# A nanobody against a Flavobacteriaceae PUA-like domain

The chemical problem at this site was to cover a patch of greasy strand residues while accommodating the lysines around it and the backbone groups along its edge. The target was a ribosomal RNA small subunit methyltransferase E PUA-like domain-containing protein from Flavobacteriaceae, and the binder was a nanobody. All structures and binding effects described here were computed, and none was measured.

Target sequence: MQLFHNPNISNKTKLFSFSKEESRHIVKVLRKKIGDKLDITNGMGWLFTSKIISADIKKCVVSIETKTLQPKKNQLLLLL

Starting nanobody: EVQLVESGGGLVQAGGSLRLSCVASGISISHDVLAWYRQPPGNERDWVATIYDDETIYADSVKGRFTVSRDNAKNTLYLQMNSLEPEDTATYYCWDDKYNIWGQGTLVTVSS

Computed backbone of the complex, before any changes:
Amino acid sequence: MQLFHNPNISNKTKLFSFSKEESRHIVKVLRKKIGDKLDITNGMGWLFTSKIISADIKKCVVSIETKTLQPKKNQLLLLL
Amino acid sequence: EVQLVESGGGLVQAGGSLRLSCVASGISISHDVLAWYRQPPGNERDWVATIYDDETIYADSVKGRFTVSRDNAKNTLYLQMNSLEPEDTATYYCWDDKYNIWGQGTLVTVSS
Repeated sequence: MQLFHNPNISNKTKLFSFSKEESRHIVKVLRKKIGDKLDITNGMGWLFTSKIISADIKKCVVSIETKTLQPKKNQLLLLL
Repeated sequence: EVQLVESGGGLVQAGGSLRLSCVASGISISHDVLAWYRQPPGNERDWVATIYDDETIYADSVKGRFTVSRDNAKNTLYLQMNSLEPEDTATYYCWDDKYNIWGQGTLVTVSS
């Protein structure tokens, strides 16, 4: 399970697109495809689970499936 | 029984406009993640645009020229294509994430 950090994702976000550099990494290096799952943290204790809906090398797009406020202990691990 | 059917493709001159339709049957597309893709001749299928509720995201190559929208009463997804360029020539497909189904495609040819 890959964990990505993005401070701009909020609890209202339904569609999220990665930067060009992250998109290339996800698609070319990690070889992720439509339907694959990614985790995203916003650095504020939230974990977002997501599903790839576009495996575009320049703009990888995910839909946000769940958002979870992590226990205080685990929040420090996600920030590291 | 469950289908997505695209229509509205055709031949258009560069700078022109087309509106594609994708009608769903056997399912409701309300609240689904829906997308348009296109496959240029001899190339891989490329993502074009996605809509989910009130949010839309576009490929950089079409941003500002294409608009995706949905009419839930007609169970139909649309793609308004303006300022068409020859590079937009492709077969256009709609896709529903929830059911992982594709339409048959509609061919768009943009001549210079």

Residues are numbered sequentially along each chain, without an antibody numbering scheme. Each design made one change to the baseline, the best design up to that point.

## CDR2 and the central strands

The first design put tryptophan in place of the binder's Tyr58, and computed binding stayed about level. Both residues hydrogen-bonded to target Lys59 through their own backbone, which needs no particular side chain. Tyrosine was kept.

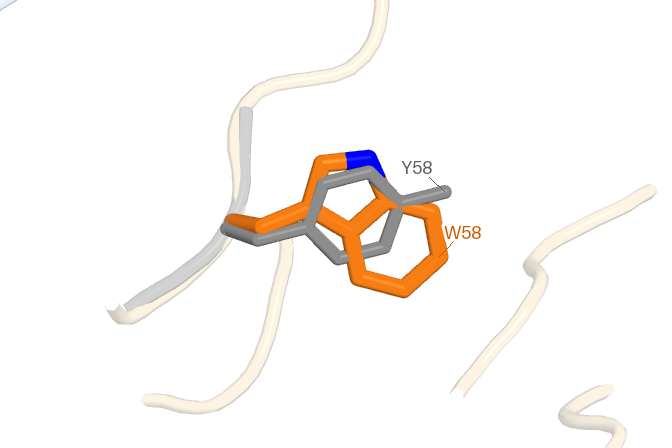
Tryptophan in place of Tyr58, with no target residue near enough to draw; in the close-ups, old side chains are gray, new ones orange and target residues blue. Only one of the repeated predictions is pictured each time, with dashes for its possible hydrogen bonds; the discussion ignores those that don't recur across predictions.

With phenylalanine in place of Thr50 in CDR2, the modelled interface improved. Threonine had rested against target Leu15 and Ile53, whereas the ring lay across Ile53, Ser54 and Val61, probably covering this largely nonpolar surface better. The binder's Trp47 also gained hydrogen bonds to target Ser54 and Asp56, although some packing on target Ile34 and Ile53 was lost elsewhere. This design became the baseline.

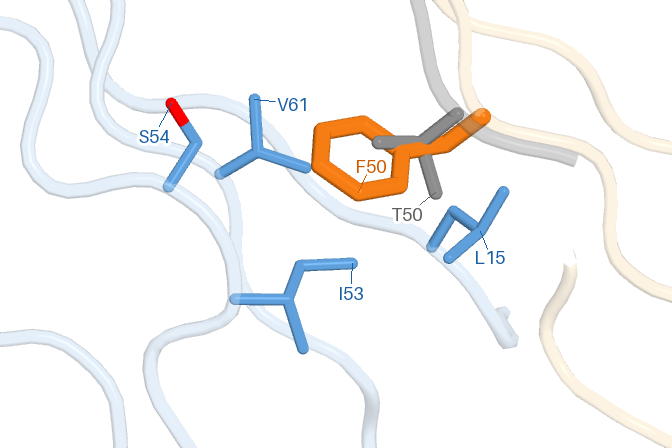
Phenylalanine in place of Thr50, with target Leu15, Ile53, Ser54 and Val61.

## CDR1, CDR3 and the flanks of the site

Arginine in place of Val33 in CDR1 was predicted to weaken binding severely. Valine had only grazed target Ile53 and Ser63, and the variant could not be placed reliably on the target. A long, positive side chain may have been hard to fit beside nonpolar residues and nearby lysines. Valine stayed.

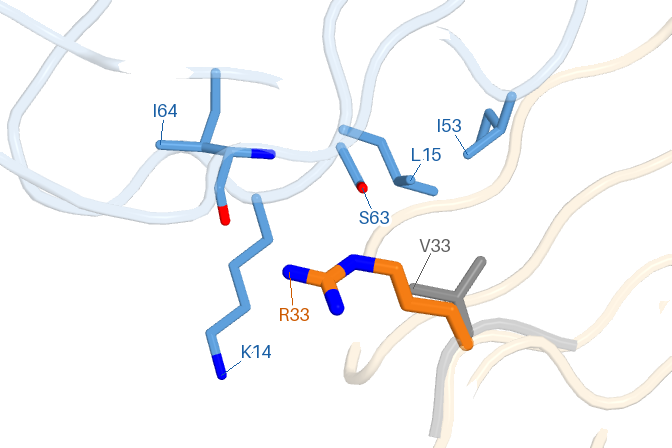
Arginine in place of Val33, laid onto the earlier design's pose, with target Lys14, Leu15, Ile53 and Ser63.

Computed binding went down sharply with glutamine in place of Asp97 in CDR3. Aspartate had formed a salt bridge with target Lys51, and the variant had no dependable binding mode. An amide can hydrogen-bond but cannot balance a lysine's charge, a likely reason for the loss. The change was dropped.

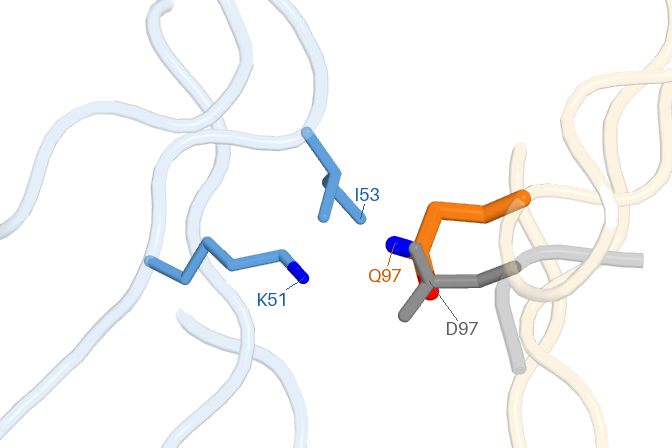
Glutamine in place of Asp97, with target Lys51 and Ile53.

Asparagine in place of the binder's Tyr58 was predicted to be harmless. The backbone hydrogen bond to target Lys59 survived, suggesting that the ring was dispensable. With nothing gained, the baseline stood.

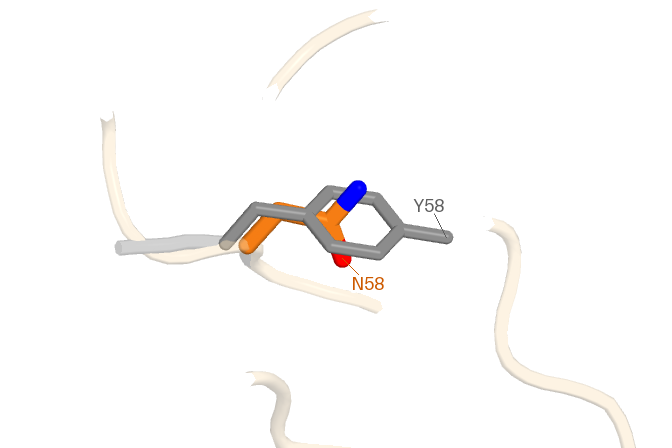
Asparagine in place of Tyr58, with no target residue close enough to show.

When the binder carried leucine in place of Asp97, the modelled interface deteriorated badly. The salt bridge to target Lys51 was no longer possible, and no credible pose emerged. A greasy side chain apparently could not substitute for the charge, even near target Ile53, and aspartate was retained.

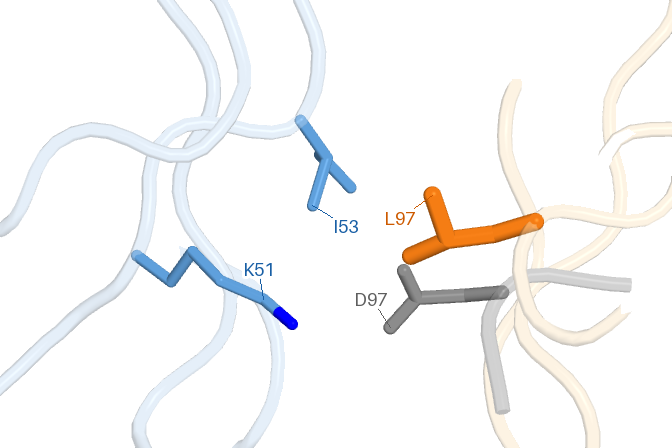
Leucine in place of Asp97, beside target Lys51 and Ile53.

Tryptophan in place of Tyr58, now tried on the binder carrying Phe50, was predicted to strengthen binding. Its only contact remained the backbone hydrogen bond to target Lys59. Elsewhere, binder Asp54 gained a salt bridge to target Lys14 and binder Lys63 no longer lay near the like-charged Lys59, while some packing was lost. The effect was presumably indirect, and the earlier neutral result showed how a change can depend on its background. Trp58 was carried forward.

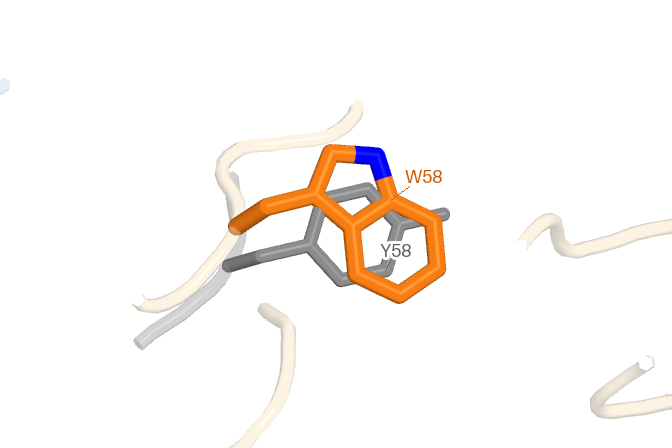
Tryptophan in place of Tyr58 in the Phe50 design, with no target residue within drawing range.

## Around the target's Leu15 and Lys51

Next came tryptophan in place of the binder's Phe50, and the modelled interaction got much weaker. Phenylalanine had fitted against target Ile53, Ser54 and Val61, but the variant found no convincing placement. The double ring was probably too bulky, and it was discarded.

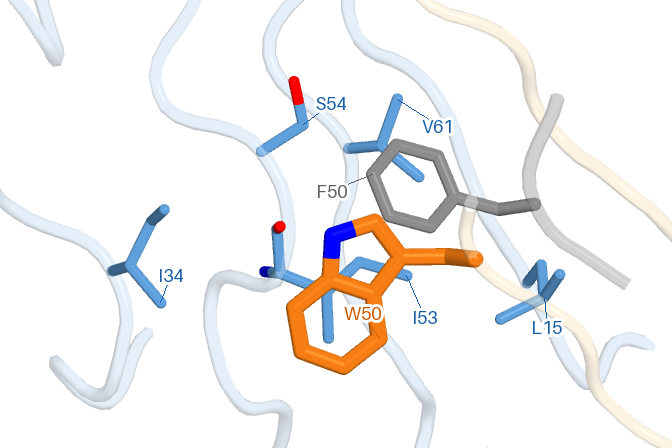
Tryptophan in place of Phe50, with target Leu15, Ile34, Ile53, Ser54 and Val61.

Valine in place of Ile51 in CDR2 left computed binding essentially unchanged. Either residue only brushed target Leu15. Binder Val33 gained packing on Leu15, while binder Asp53 and Asp54 lost their salt bridges to target Lys14, so those bridges could evidently disappear without a net penalty. Isoleucine remained.

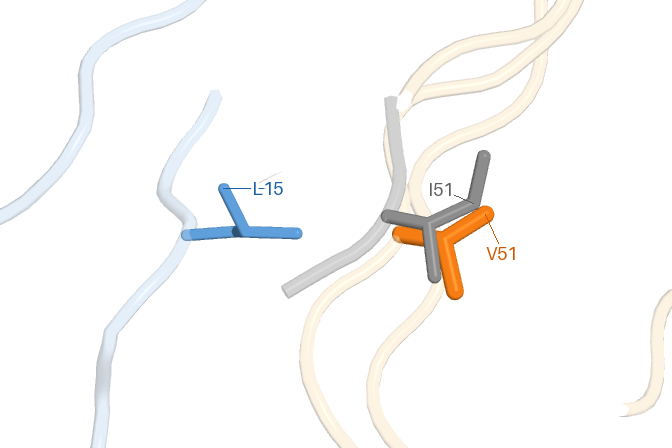
Valine in place of Ile51, next to target Leu15.

Glycine in place of Glu55 in CDR2 was predicted to be harmful. Glutamate had lain against target Thr13 and Lys14 and hydrogen-bonded to the backbone of Lys14 and Leu15; glycine scarcely reached Leu15. The salt bridges to Lys14 also went, and new packing by binder Val33 and Phe50 did not compensate. Losing a side chain that could hold the target's backbone was the likely cost, and the change was rejected.

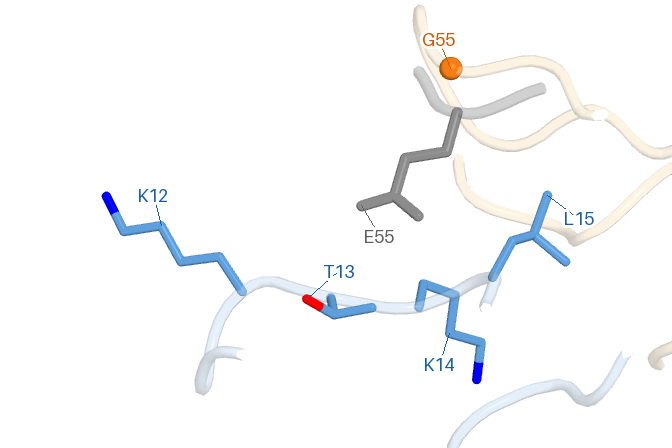
Glycine in place of Glu55, with target Lys12, Thr13, Lys14 and Leu15.

With serine in place of the binder's Asp97, computed binding fell steeply. The partner for target Lys51 was gone, and the pose was again uncertain. Amide, hydrocarbon and small hydroxyl side chains had now all fared alike, pointing to the negative charge as the feature that mattered. Asp97 stayed.

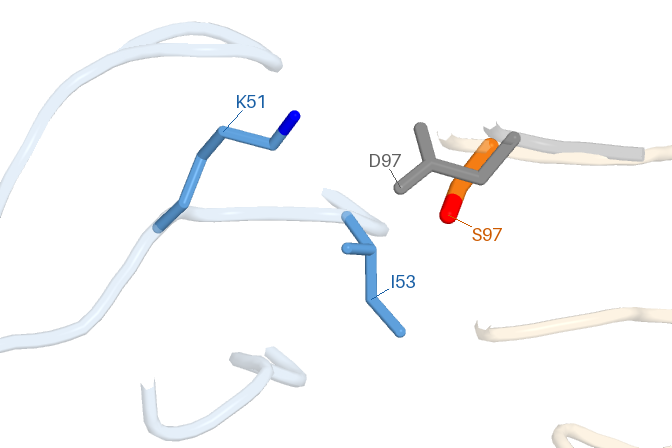
Serine in place of Asp97, near target Lys51 and Ile53.

The modelled interface deteriorated with tyrosine in place of the binder's Phe50. The ring still met target Ile53, Ser54 and Val61, and its hydroxyl gained no hydrogen bond. The salt bridges to target Lys14 were lost, but that had been tolerated with valine at binder position 51, so the contacts did not fully explain the result. The hydroxyl may have been crowded or buried without a partner. Phenylalanine was kept.

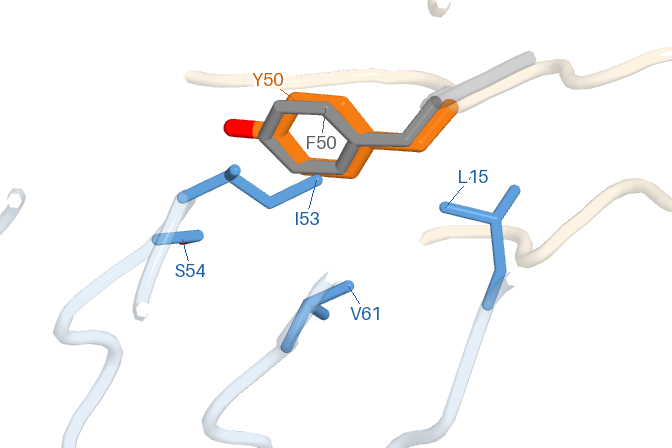
Tyrosine in place of Phe50, with target Leu15, Ile53, Ser54 and Val61.

## CDR2 along the target's edge

Leucine in place of the binder's Ile57 was predicted to weaken binding greatly. Isoleucine had nestled against target Leu15, Phe16, Ser17 and Val61, whereas leucine kept only Leu15 and Phe16. Binder Tyr52 newly reached target Ser63, without making up the difference. Since the two side chains are isomers, the position of the branch probably decided the fit. The baseline kept isoleucine.

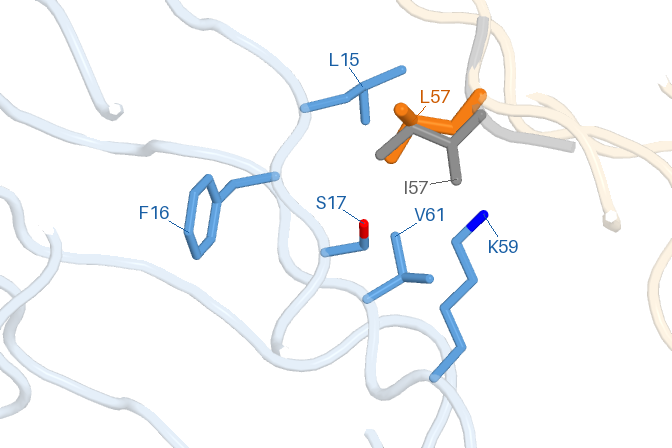
Leucine in place of Ile57, with target Leu15, Phe16, Ser17, Lys59 and Val61.

Phenylalanine in place of the binder's Tyr52 made little difference to the modelled interaction. Both rings leaned on target Lys14 and Leu15, so the hydroxyl seemed to contribute little. The change was not adopted.

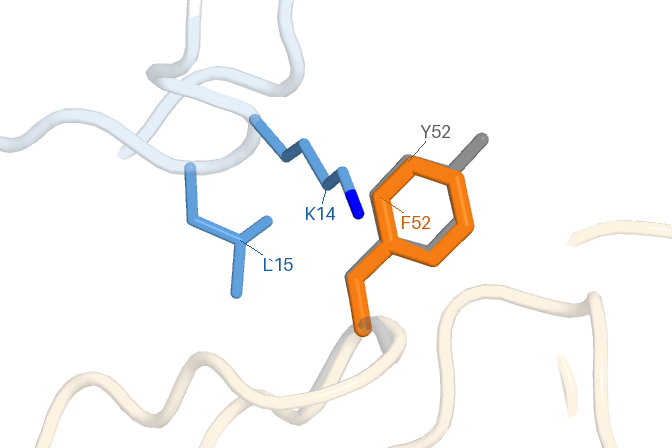
Phenylalanine in place of Tyr52, against target Lys14 and Leu15.

Computed binding went up with tryptophan in place of the binder's Tyr52. The larger ring preserved the contacts with target Lys14 and Leu15 and extended to Ser63. Unlike position 50, this position seemed to have room for more aromatic surface. Trp52 joined the baseline.

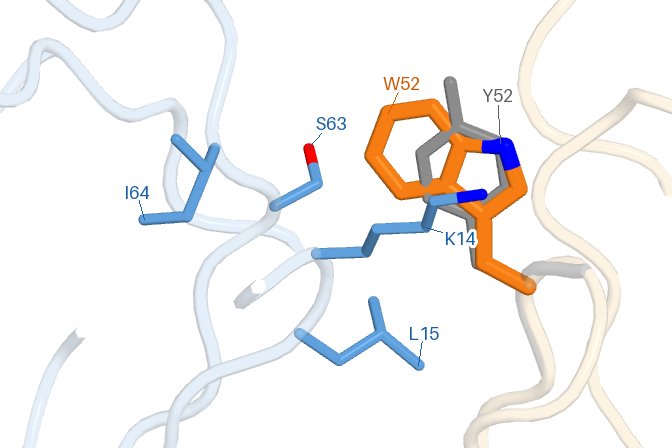
Tryptophan in place of Tyr52, with target Lys14, Leu15, Ser63 and Ile64.

With leucine in place of the binder's Asp53, the modelled interaction got weaker. Aspartate had both touched target Lys14 and paired with its charge, while leucine made no lasting contact. Binder Trp52 also lost target Ser63 and binder Glu55 lost its packing on Lys14, although binder Val33 gained contacts. The cost may therefore have reflected a wider shift of the loop as well as the missing charge. Aspartate was retained.

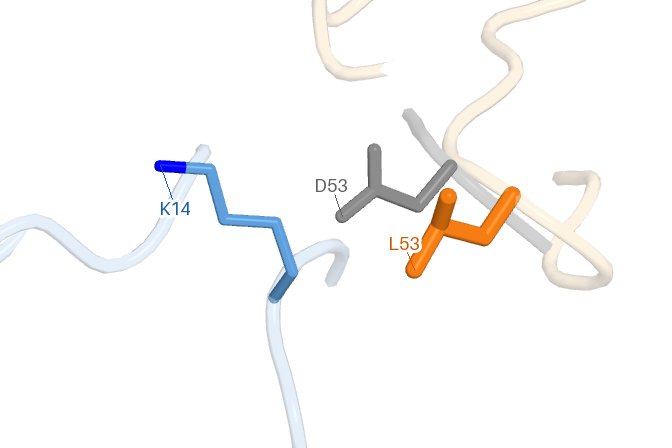
Leucine in place of Asp53, beside target Lys14.

Glutamine in place of the binder's Glu55 was predicted to be helpful. It kept the packing on target Lys14 and the hydrogen bonds to the backbone of Lys14 and Leu15, and added bonding to the backbone of Lys12. An amide can donate hydrogen bonds as well as accept them, which plausibly suited exposed backbone better than a carboxylate did, even among lysines. This change was kept.

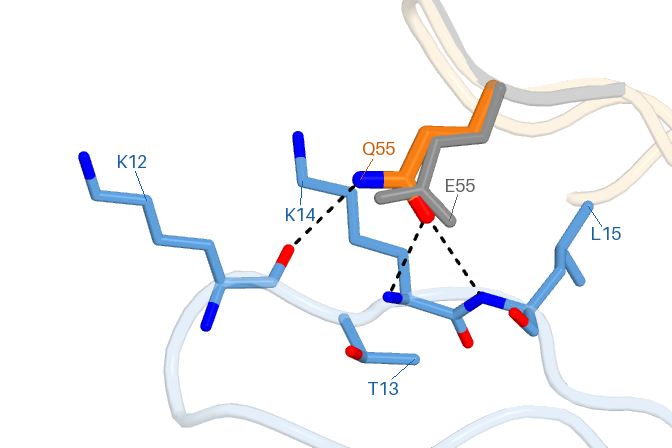
Glutamine in place of Glu55, with target Lys12, Thr13, Lys14 and Leu15.

## What the target asked of a binder

The best design overall carried Phe50, Trp52, Gln55 and Trp58. Its predicted binding was far stronger than that of the starting nanobody, and its interface was modelled with confidence.

Final nanobody: EVQLVESGGGLVQAGGSLRLSCVASGISISHDVLAWYRQPPGNERDWVAFIWDDQTIWADSVKGRFTVSRDNAKNTLYLQMNSLEPEDTATYYCWDDKYNIWGQGTLVTVSS

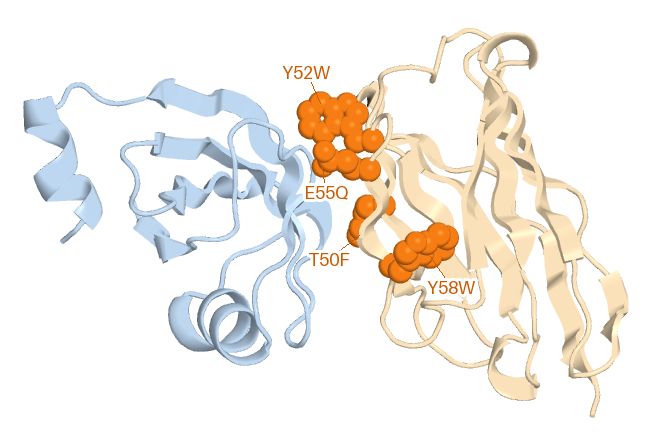
The final complex, with the target pale blue, the binder pale orange and the side chains that differ from the start as orange spheres.

The predictions favored closely fitted nonpolar side chains at the centre: binder Phe50 over target Ile53, Ser54 and Val61, and binder Ile57 between target Leu15, Phe16, Ser17 and Val61. Toward the edge, they favored a broad ring at binder position 52 and an amide at 55 to engage the target's backbone. Position 58 bonded through its own backbone and tolerated varied side chains, with tryptophan helping only in the Phe50 background.

Around this core, the models favored acids facing the target's lysines, above all binder Asp97 at Lys51, and also binder Asp53 at Lys14. In the framework, Asp60 paired with target Lys59, and Trp47 hydrogen-bonded to target Ser54 and Asp56, though neither position was varied. The binder changes that the predictions warned against were removing the charge at 97, putting leucine at 53 or 57, enlarging or hydroxylating the ring at 50, cutting 55 back to glycine, and placing arginine at 33.